The target is an SCP2 sterol-binding domain-containing protein from Myxococcota, and the sequence used may represent a single domain of it.

Target sequence: MSTPAEIFEKIAAKAAENPSEAHAVDAIFQFDITGDDGGTFVLNMKSDNGGNFLSREPNPNAVATITVDGADWSAMVAGELDPMQAFMGGKIKIDGDMTAAMKLPGLMKLAQ

Starting antibody Fv: VH: EVQLVESGGGLVQPGGSLRLSCAASGFTFSSYFMNWVRQAPGKGLEWVSYISDSGGVTYYADSVKGRFTISRDNAKNSLYLQMNSLRAEDTAVYYCARLYSKYRGGPSFDHWGQGTLVTVSS VL: DIQLTQSPSSLSASVGDRVTITCQASQDINKYLNWYQQKPGKAPKLLIYDATSLQTGVPSRFSGSGSGTDFTFTISSLQPEDIATYYCQQSGIFPPWTFGGGTKVEIK

Here is the predicted structure of the unmutated complex.
């Protein structure tokens, strides 16, 4: 099972391979991953972003901050935890624009 | 002051096409996800499709996937629904609905237009 | 897809009565349930979001409760202008979104 950092690096690599798909999202998301392999991960998928899709620095321009345990994040990407059930069960906490967070399923696909 | 006005409904034969429009005013249209929701005569509400604020992310109900296309023109404050291969079961009032969430709240349809009737009949 | 079962499908009550409508989800949906009012010939209007939160401008006689799979919508004292069909709707960040079948409320 991939670590949180490996998952975010894969998302950033996929975005770099096809920037138009990332730019369709057109938002900045901050992920606060809890647990031993956690930390701050910021995905910048703004349509005007030329190439640095992943950062470890908190970003006040993120439309939402997603808090999730690292094991749960990895399990969702691996297909072992249903993202809808995790969200409804409170394992994914969202602070900010909940409507903008409706873009997250597409971002998770990039890691698979 | 938020206003959503649908147009383009009418009578069409099975297999035909229609394009619905929704004109938005009184808010920053480009900041909101937009939706189509329909209601067959005498029946309940059925979500049809949504489109993200920039237009880059779309989703469809299984009943319309492959036949309907949602789109938007943020410069014209307009939402569209292209409906192809229409069937009798597509007969409904079609509502344009704005999607909104309060801080830490889930999404909801906080503003609706008055709807436009689509009738699919031989 | 998440199924929402509303009960009853219709009811008739007197002005001033307490009215209760239930919505049951086929699986746990946390707090992510909305309630809409649709008066005859009109578009739906949002009343309650996140199961319990009252939309701005909605009279305090309307309330919602519940979480998980079992939700309740209450009109504490029915008024003549409350004649409508009421719908629950499952929300969240994952489509598709579904509506209950509706509850038609009439005055005796």
């Amino acid at each position: 099972m991939s670590t949180p950092a490996e998952i975010f690096e894969k998302i950033a690599a996929k975005a770099a391979e096809n920037p138009s798909e990332a730019h369709a999202v057109d938002a900045i998301f901050q992920f606060d991953i809890t647990g031993d392999d956690g930390g701050t991960f910021v995905l910048n998928m703004k349509s005007d972003n030329g190439g640095n899709f992943l950062s470890r620095e908190p970003n006040p321009n993120a439309v939402a901050t997603i808090t999730v345990d690292g094991a749960d994040w990895s399990a969702m990407v691996a297909g072992e935890l249903d993202p809808m059930q995790a969200f409804m069960g409170g394992k994914i906490k969202i602070d900010g624009d909940m409507t903008a967070a409706m873009k997250l399923p597409g971002l998770m696909k990039l890691a698979q | 002051e938020v206003q959503l006005v649908e147009s383009g409904g009418g009578l069409v034969q099975p297999g035909g096409s229609l394009r619905l429009s929704c004109a938005a005013s009184g808010f920053t249209f480009s900041s909101y996800f937009m939706n189509w929701v329909r209601q067959a005569p005498g029946k309940g509400l059925e979500w049809v499709s949504y489109i993200s604020d920039s237009g880059g992310v779309t989703y469809y109900a299984d009943s319309v996937k492959g036949r309907f296309t949602i789109s938007r023109d943020n410069a014209k404050n307009s939402l569209y629904l292209q409906m192809n291969s229409l069937r009798a079961e597509d007969t409904a009032v079609y509502y344009c609905a704005r999607l909104y969430s309060k801080y830490r709240g889930g999404p909801s349809f906080d503003h609706w237009g008055q709807g436009t009737l689509v009738t699919v009949s031989s | 897809d998440i199924q929402l079962t509303q009960s009853p499908s219709s009811l008739s009550a007197s002005v001033g009565d307490r009215v209760t409508i239930t919505c049951q989800a086929s699986q746990d949906i946390n707090k992510y349930l909305n309630w809409y009012q649709q008066k005859p010939g009109k578009a739906p209007k949002l009343l309650i979001y996140d199961a319990t939160s009252l939309q701005t401008g909605v009279p305090s006689r309307f309330s919602g409760s519940g979480s998980g799979t079992d939700f309740t919508f209450t009109i504490s004292s029915l008024q003549p202008e409350d004649i409508a069909t009421y719908y629950c709707q499952q929300s969240g960040i994952f489509p598709p979104w579904t509506f209950g079948g509706g509850t038609k409320v009439e005055i005796k």

The site was largely helical and hydrophobic. It took in the target's Pro83, Met84, Phe87 and Met88, the strand residue Ile94, and a helical stretch from Met98 to Pro105, with acidic loop residues at its margins. The starting light chain covered the area around Phe87, while the heavy chain lay mainly over Thr99, Met102 and Lys103. Residues are numbered sequentially along each chain, without an antibody numbering scheme. Every structure and binding outcome here came from computation, and none from experiment.

## Candidate 1: heavy-chain position 101

Replacing heavy-chain Ser101 with His was predicted to be strongly deleterious. In CDR-H3, the serine had hydrogen-bonded to both the side chain and the backbone of the target's Thr99. An imidazole ring may have been too large for that spot, but the variant could not be placed on the target with confidence, so the cause remained uncertain. The starting design was retained.

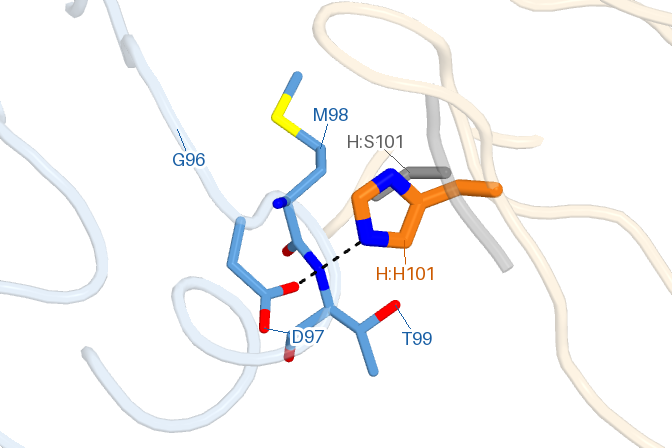
Heavy-chain Ser101 to His beside target residues Gly96 to Thr99, with the old side chain gray, the new one orange and the target blue. The close-ups each come from a single predicted structure, whose polar contacts are dashed; only those that persist from model to model count as bonds in the text.

## Candidate 2: heavy-chain position 50

With heavy-chain Tyr50 changed to Val, the modelled interface improved. The CDR-H2 tyrosine had rested against the target's Met102, which valine only grazed. Heavy-chain Tyr59 and light-chain Phe94 now reached that methionine, and Tyr59 also hydrogen-bonded to its backbone. Removing a bulky ring probably let the neighbors settle around Met102. The gain came even though heavy-chain Ser101 lost its bonds to Thr99 and heavy-chain Pro107 left Met102. Val50 was carried forward.

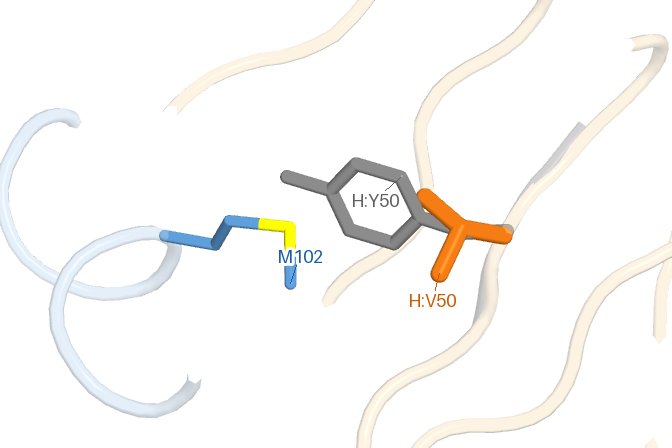
Heavy-chain Tyr50 to Val, shown with the target's Met102.

## Candidate 3: heavy-chain position 99

Heavy-chain Leu99 to His was predicted to be neutral. This CDR-H3 leucine had touched the target's Thr99 and Met102, whereas histidine kept only Thr99. Heavy-chain Val50 moved against Met102 and heavy-chain Pro107 against Met98, which may have offset the loss. Leucine stayed.

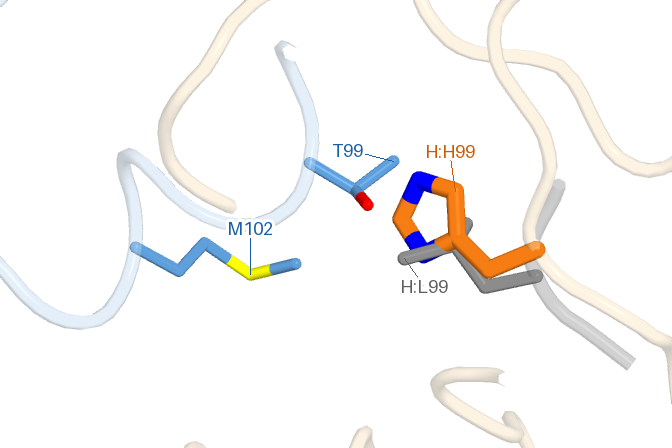
Heavy-chain Leu99 to His, with the target's Thr99 and Met102.

## Candidate 4: light-chain position 28

The modelled interface deteriorated when light-chain Asp28 became Lys. Both residues made only glancing contact with the target's Met88 from CDR-L1, so the reversed charge found no partner. Farther away, heavy-chain Tyr103 and Arg104 lost their packing and salt bridge with the target's Asp95, while heavy-chain Ser101 gained contacts with Asp97, Met98 and Thr99. These mixed changes did not clearly explain the decline, and the replacement was dropped.

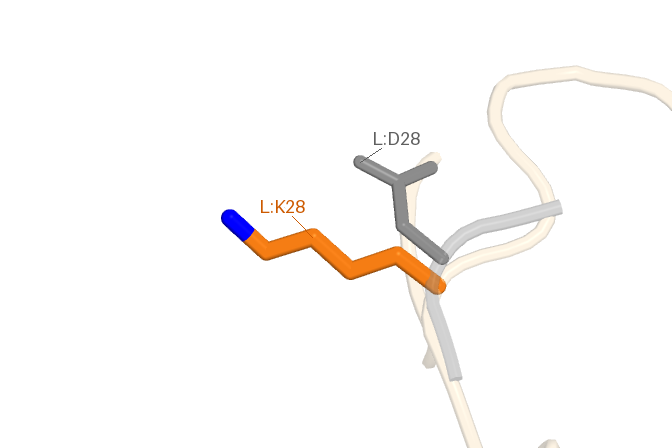
Light-chain Asp28 to Lys, with no target residue near enough to be drawn.

## Candidate 5: heavy-chain position 103

Changing heavy-chain Tyr103 to Asp left the predicted binding about the same. The CDR-H3 tyrosine had lain against the target's Asp95 and Gly96, and the aspartate made no lasting contact, as might be expected beside an acidic loop. Heavy-chain Arg104 again lost its salt bridge, and heavy-chain Ser101 again engaged Asp97, Met98 and Thr99. The contacts around Asp95 therefore appeared exchangeable. The best design so far kept its tyrosine.

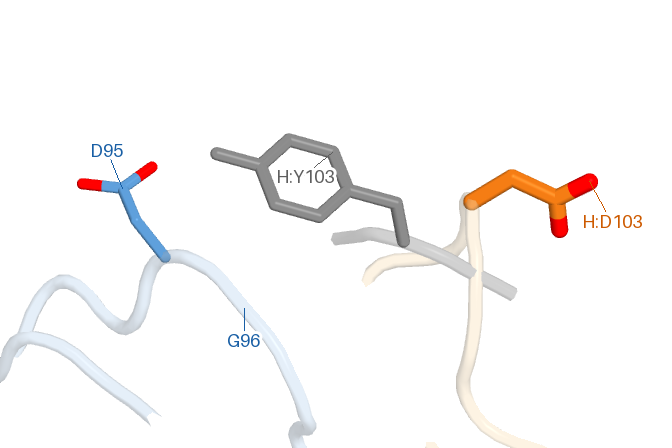
Heavy-chain Tyr103 to Asp, next to the target's Asp95 and Gly96.

## Candidate 6: light-chain positions 28 and 93

Light-chain Asp28 to Asn and light-chain Ile93 to Pro were together predicted to be beneficial. Asparagine, whose amide can donate a hydrogen bond, bonded to the backbone of the target's Met88, which aspartate had merely brushed. In CDR-L3, proline kept isoleucine's contacts with the target's Phe87, Ile94 and Met98 but gave up Ala101.

Light-chain Tyr32 and heavy-chain Pro107 also closed onto Met98, and heavy-chain Val50 onto Met102, while light-chain Trp97 left Met102 and heavy-chain Tyr103 left Asp95. A compact, rigid proline may have helped the loops fit, but neither replacement was tried alone, so the credit could not be divided. Both were carried forward.

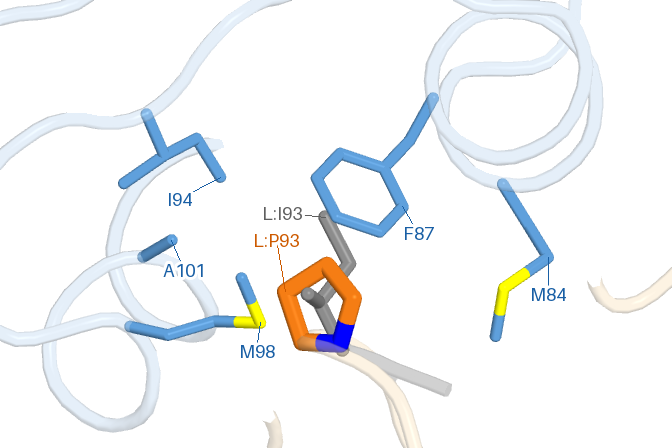
Light-chain Ile93 to Pro, among the target's Met84, Phe87, Ile94, Met98 and Ala101.

## Candidate 7: light-chain position 93

Light-chain Pro93 to Phe made the modelled interface deteriorate sharply. Phenylalanine touched the same target residues as proline and added Ala101, and light-chain Trp97 returned to Met102. However, light-chain Tyr32 and heavy-chain Pro107 both lost Met98. The larger ring may have wedged the neighboring loops away from the target, so that being hydrophobic was not enough. Proline was retained.

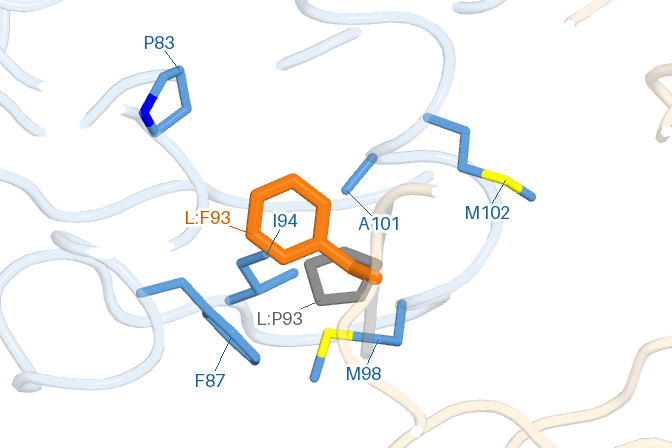
Light-chain Pro93 to Phe, with target residues including Phe87, Ile94, Met98 and Ala101.

## Candidate 8: heavy-chain position 33

Heavy-chain Phe33 to His was predicted to be beneficial. The CDR-H1 phenylalanine had made nonpolar contact with the target's Thr99, Met102 and Lys103. Histidine gave up Lys103, still lay against Thr99 and Met102, and hydrogen-bonded to the side chain and backbone of Thr99. A flat ring with polar nitrogens plausibly suited this boundary between a hydroxyl and a methionine.

Nearby, heavy-chain Val57 gained contact with Met102, light-chain Phe94 shifted from Met102 to Ala101, and light-chain Pro95 lost Met102. His33 joined the best design so far.

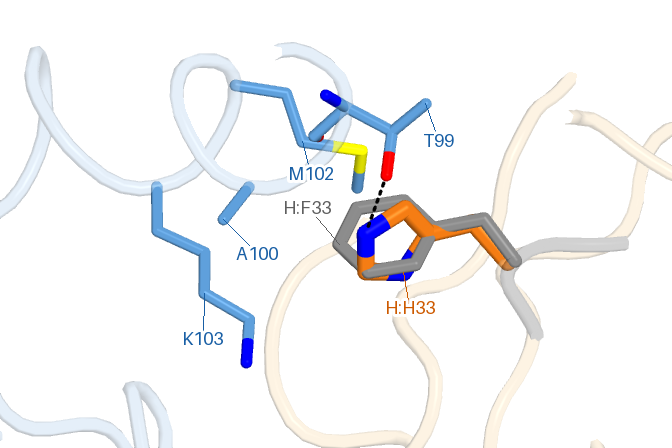
Heavy-chain Phe33 to His, beside the target's Thr99, Ala100, Met102 and Lys103.

## Candidate 9: heavy-chain position 52

A large deterioration of the modelled interface followed the replacement of heavy-chain Ser52 with Trp. The CDR-H2 serine had only skimmed the target's Met102 and Lys103, while tryptophan pressed against both and reached Val25. Light-chain Trp97 gained Met102, but heavy-chain Val57 lost it. The added contact probably reflected crowding in a space too narrow for an indole. Serine stayed.

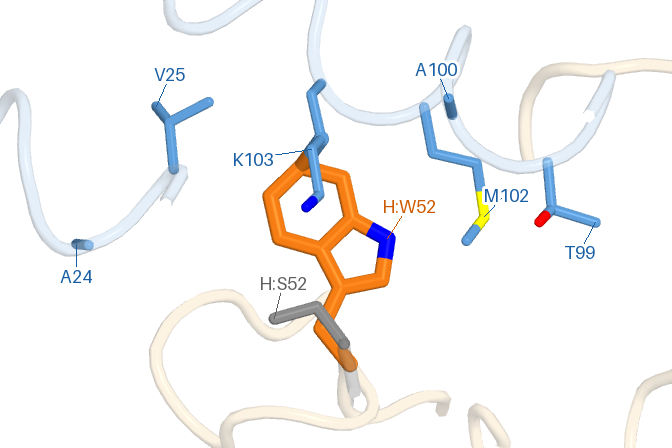
Heavy-chain Ser52 to Trp, with target residues including Val25, Met102 and Lys103.

## Candidate 10: heavy-chain position 57 and light-chain position 93

Heavy-chain Val57 to Ile, combined with light-chain Pro93 to Tyr, was predicted to be strongly deleterious. In CDR-H2, isoleucine traded valine's contact with the target's Met102 for Ala24, Val25 and Lys103. Tyrosine kept Phe87 and Ile94, added Met84 and Ala101, and hydrogen-bonded to the backbone of Pro83, but it lost Met98. Heavy-chain Pro107 also came away from Thr99.

The earlier phenylalanine result made aromatic bulk at light-chain position 93 a reasonable suspect, although the isoleucine could have contributed. Neither replacement was kept.

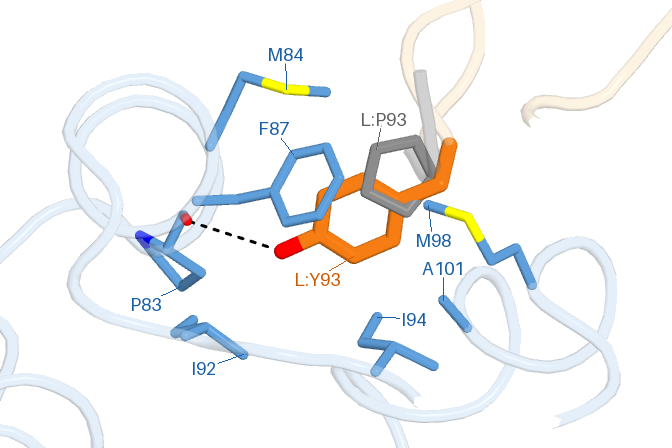
Light-chain Pro93 to Tyr, among target residues including Pro83, Met84, Phe87, Ile94 and Met98.

## Candidate 11: heavy-chain position 57

The modelled interface held steady with heavy-chain Val57 changed to Thr. Threonine preserved the contact with the target's Met102 and added Lys103, and heavy-chain Ser54 formed a hydrogen bond to the backbone of Ala24. Since threonine and valine have nearly the same shape, size may have mattered more here than polarity. Valine remained.

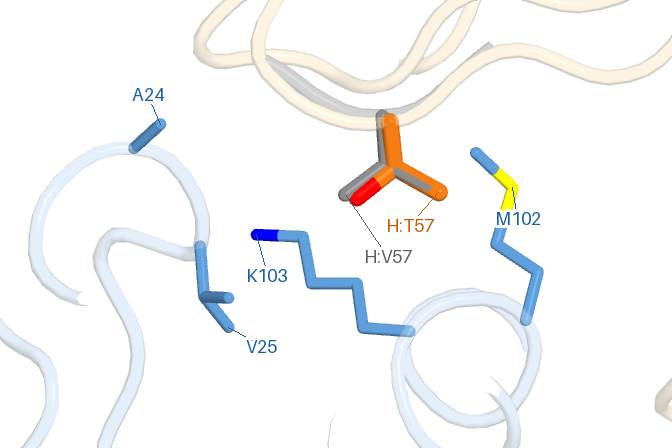
Heavy-chain Val57 to Thr, near the target's Ala24, Val25, Met102 and Lys103.

## Candidate 12: heavy-chain position 106

Heavy-chain Gly106 to Tyr was predicted to be deleterious. Glycine had sat at the edge of the target's Met98, and tyrosine found no stable contact. Nothing else in the contacts accounted for the decline, though CDR-H3 may have depended on glycine's backbone freedom. The replacement was discarded.

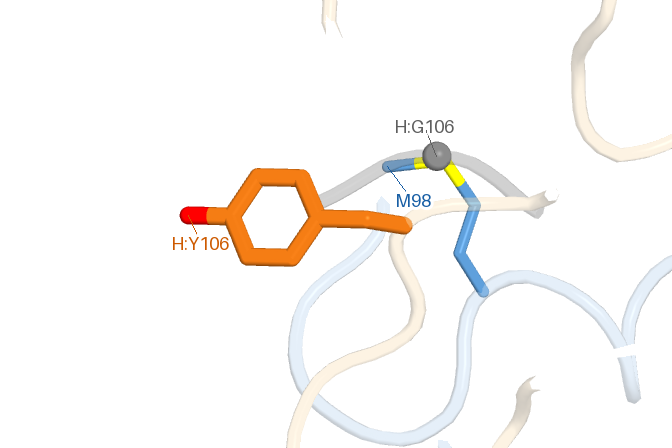
Heavy-chain Gly106 to Tyr, shown with the target's Met98.

## Candidate 13: heavy-chain position 102

Replacing heavy-chain Lys102 with Asn was predicted to be neutral. The CDR-H3 lysine had only grazed the target's Gly96, and asparagine made no persistent contact. Despite the acidic loop nearby, lysine had formed no salt bridge, which probably explains why its charge was dispensable. The best design so far was unchanged.

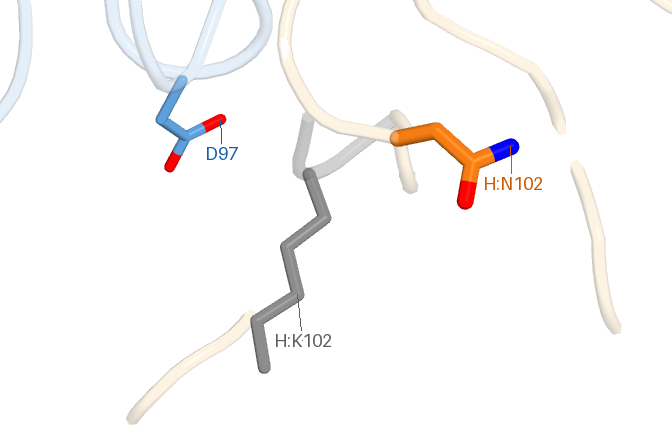
Heavy-chain Lys102 to Asn, near the target's Asp97.

## Candidate 14: heavy-chain position 59

Heavy-chain Tyr59 to Asp made little difference to the modelled interface. The CDR-H2 tyrosine had lain against the target's Met102 and bonded to its backbone. Aspartate did neither, and heavy-chain Pro107 lost Thr99 as well. The contacts did not explain this tolerance, which cautions against crediting Tyr59 for the earlier gain from Val50. Tyrosine was kept.

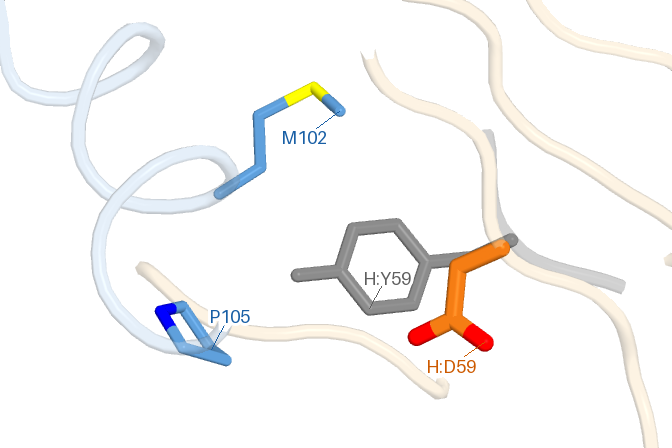
Heavy-chain Tyr59 to Asp, with the target's Met102 and Pro105.

## The resulting design and the target's preferences

The best design overall was candidate 8, carrying heavy-chain Phe33 to His and Tyr50 to Val, and light-chain Asp28 to Asn and Ile93 to Pro. Its predicted binding was far better than that of the start, and its interface was modelled with confidence.

Final design: VH: EVQLVESGGGLVQPGGSLRLSCAASGFTFSSYHMNWVRQAPGKGLEWVSVISDSGGVTYYADSVKGRFTISRDNAKNSLYLQMNSLRAEDTAVYYCARLYSKYRGGPSFDHWGQGTLVTVSS VL: DIQLTQSPSSLSASVGDRVTITCQASQNINKYLNWYQQKPGKAPKLLIYDATSLQTGVPSRFSGSGSGTDFTFTISSLQPEDIATYYCQQSGPFPPWTFGGGTKVEIK

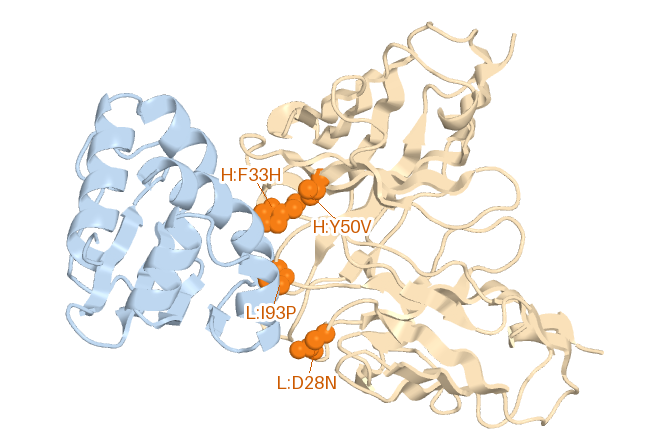
The whole final complex, with the target pale blue, the binder pale orange and the side chains that differ from the start as orange spheres.

The predictions favored close nonpolar cover of the target's Phe87, Ile94, Met98 and Met102, with polar partners for Thr99 and Lys103. On the heavy chain, that meant histidine at position 33 to bond with Thr99, and modest side chains around Met102: valine at 50, serine at 52, and valine or threonine at 57. Heavy-chain Pro107 covered Met98 and Thr99, and heavy-chain Asp53 formed a salt bridge with Lys103, though neither was varied.

On the light chain, the predictions favored compact proline at 93, introduced together with asparagine at 28, whose bond to Met88 did not persist in the final model. Light-chain Ile29, Tyr32 and Phe94, also never varied, covered the remaining hydrophobic surface, including the target's Met84, Met88 and Pro105.

Heavy-chain positions 59, 99, 102 and 103 each tolerated the polar replacement tried, without predicted gain. The models argued against lysine at light-chain 28 and, above all, against added bulk: aromatics at light-chain 93, tryptophan at heavy-chain 52, histidine at heavy-chain 101 and, less severely, tyrosine at heavy-chain 106.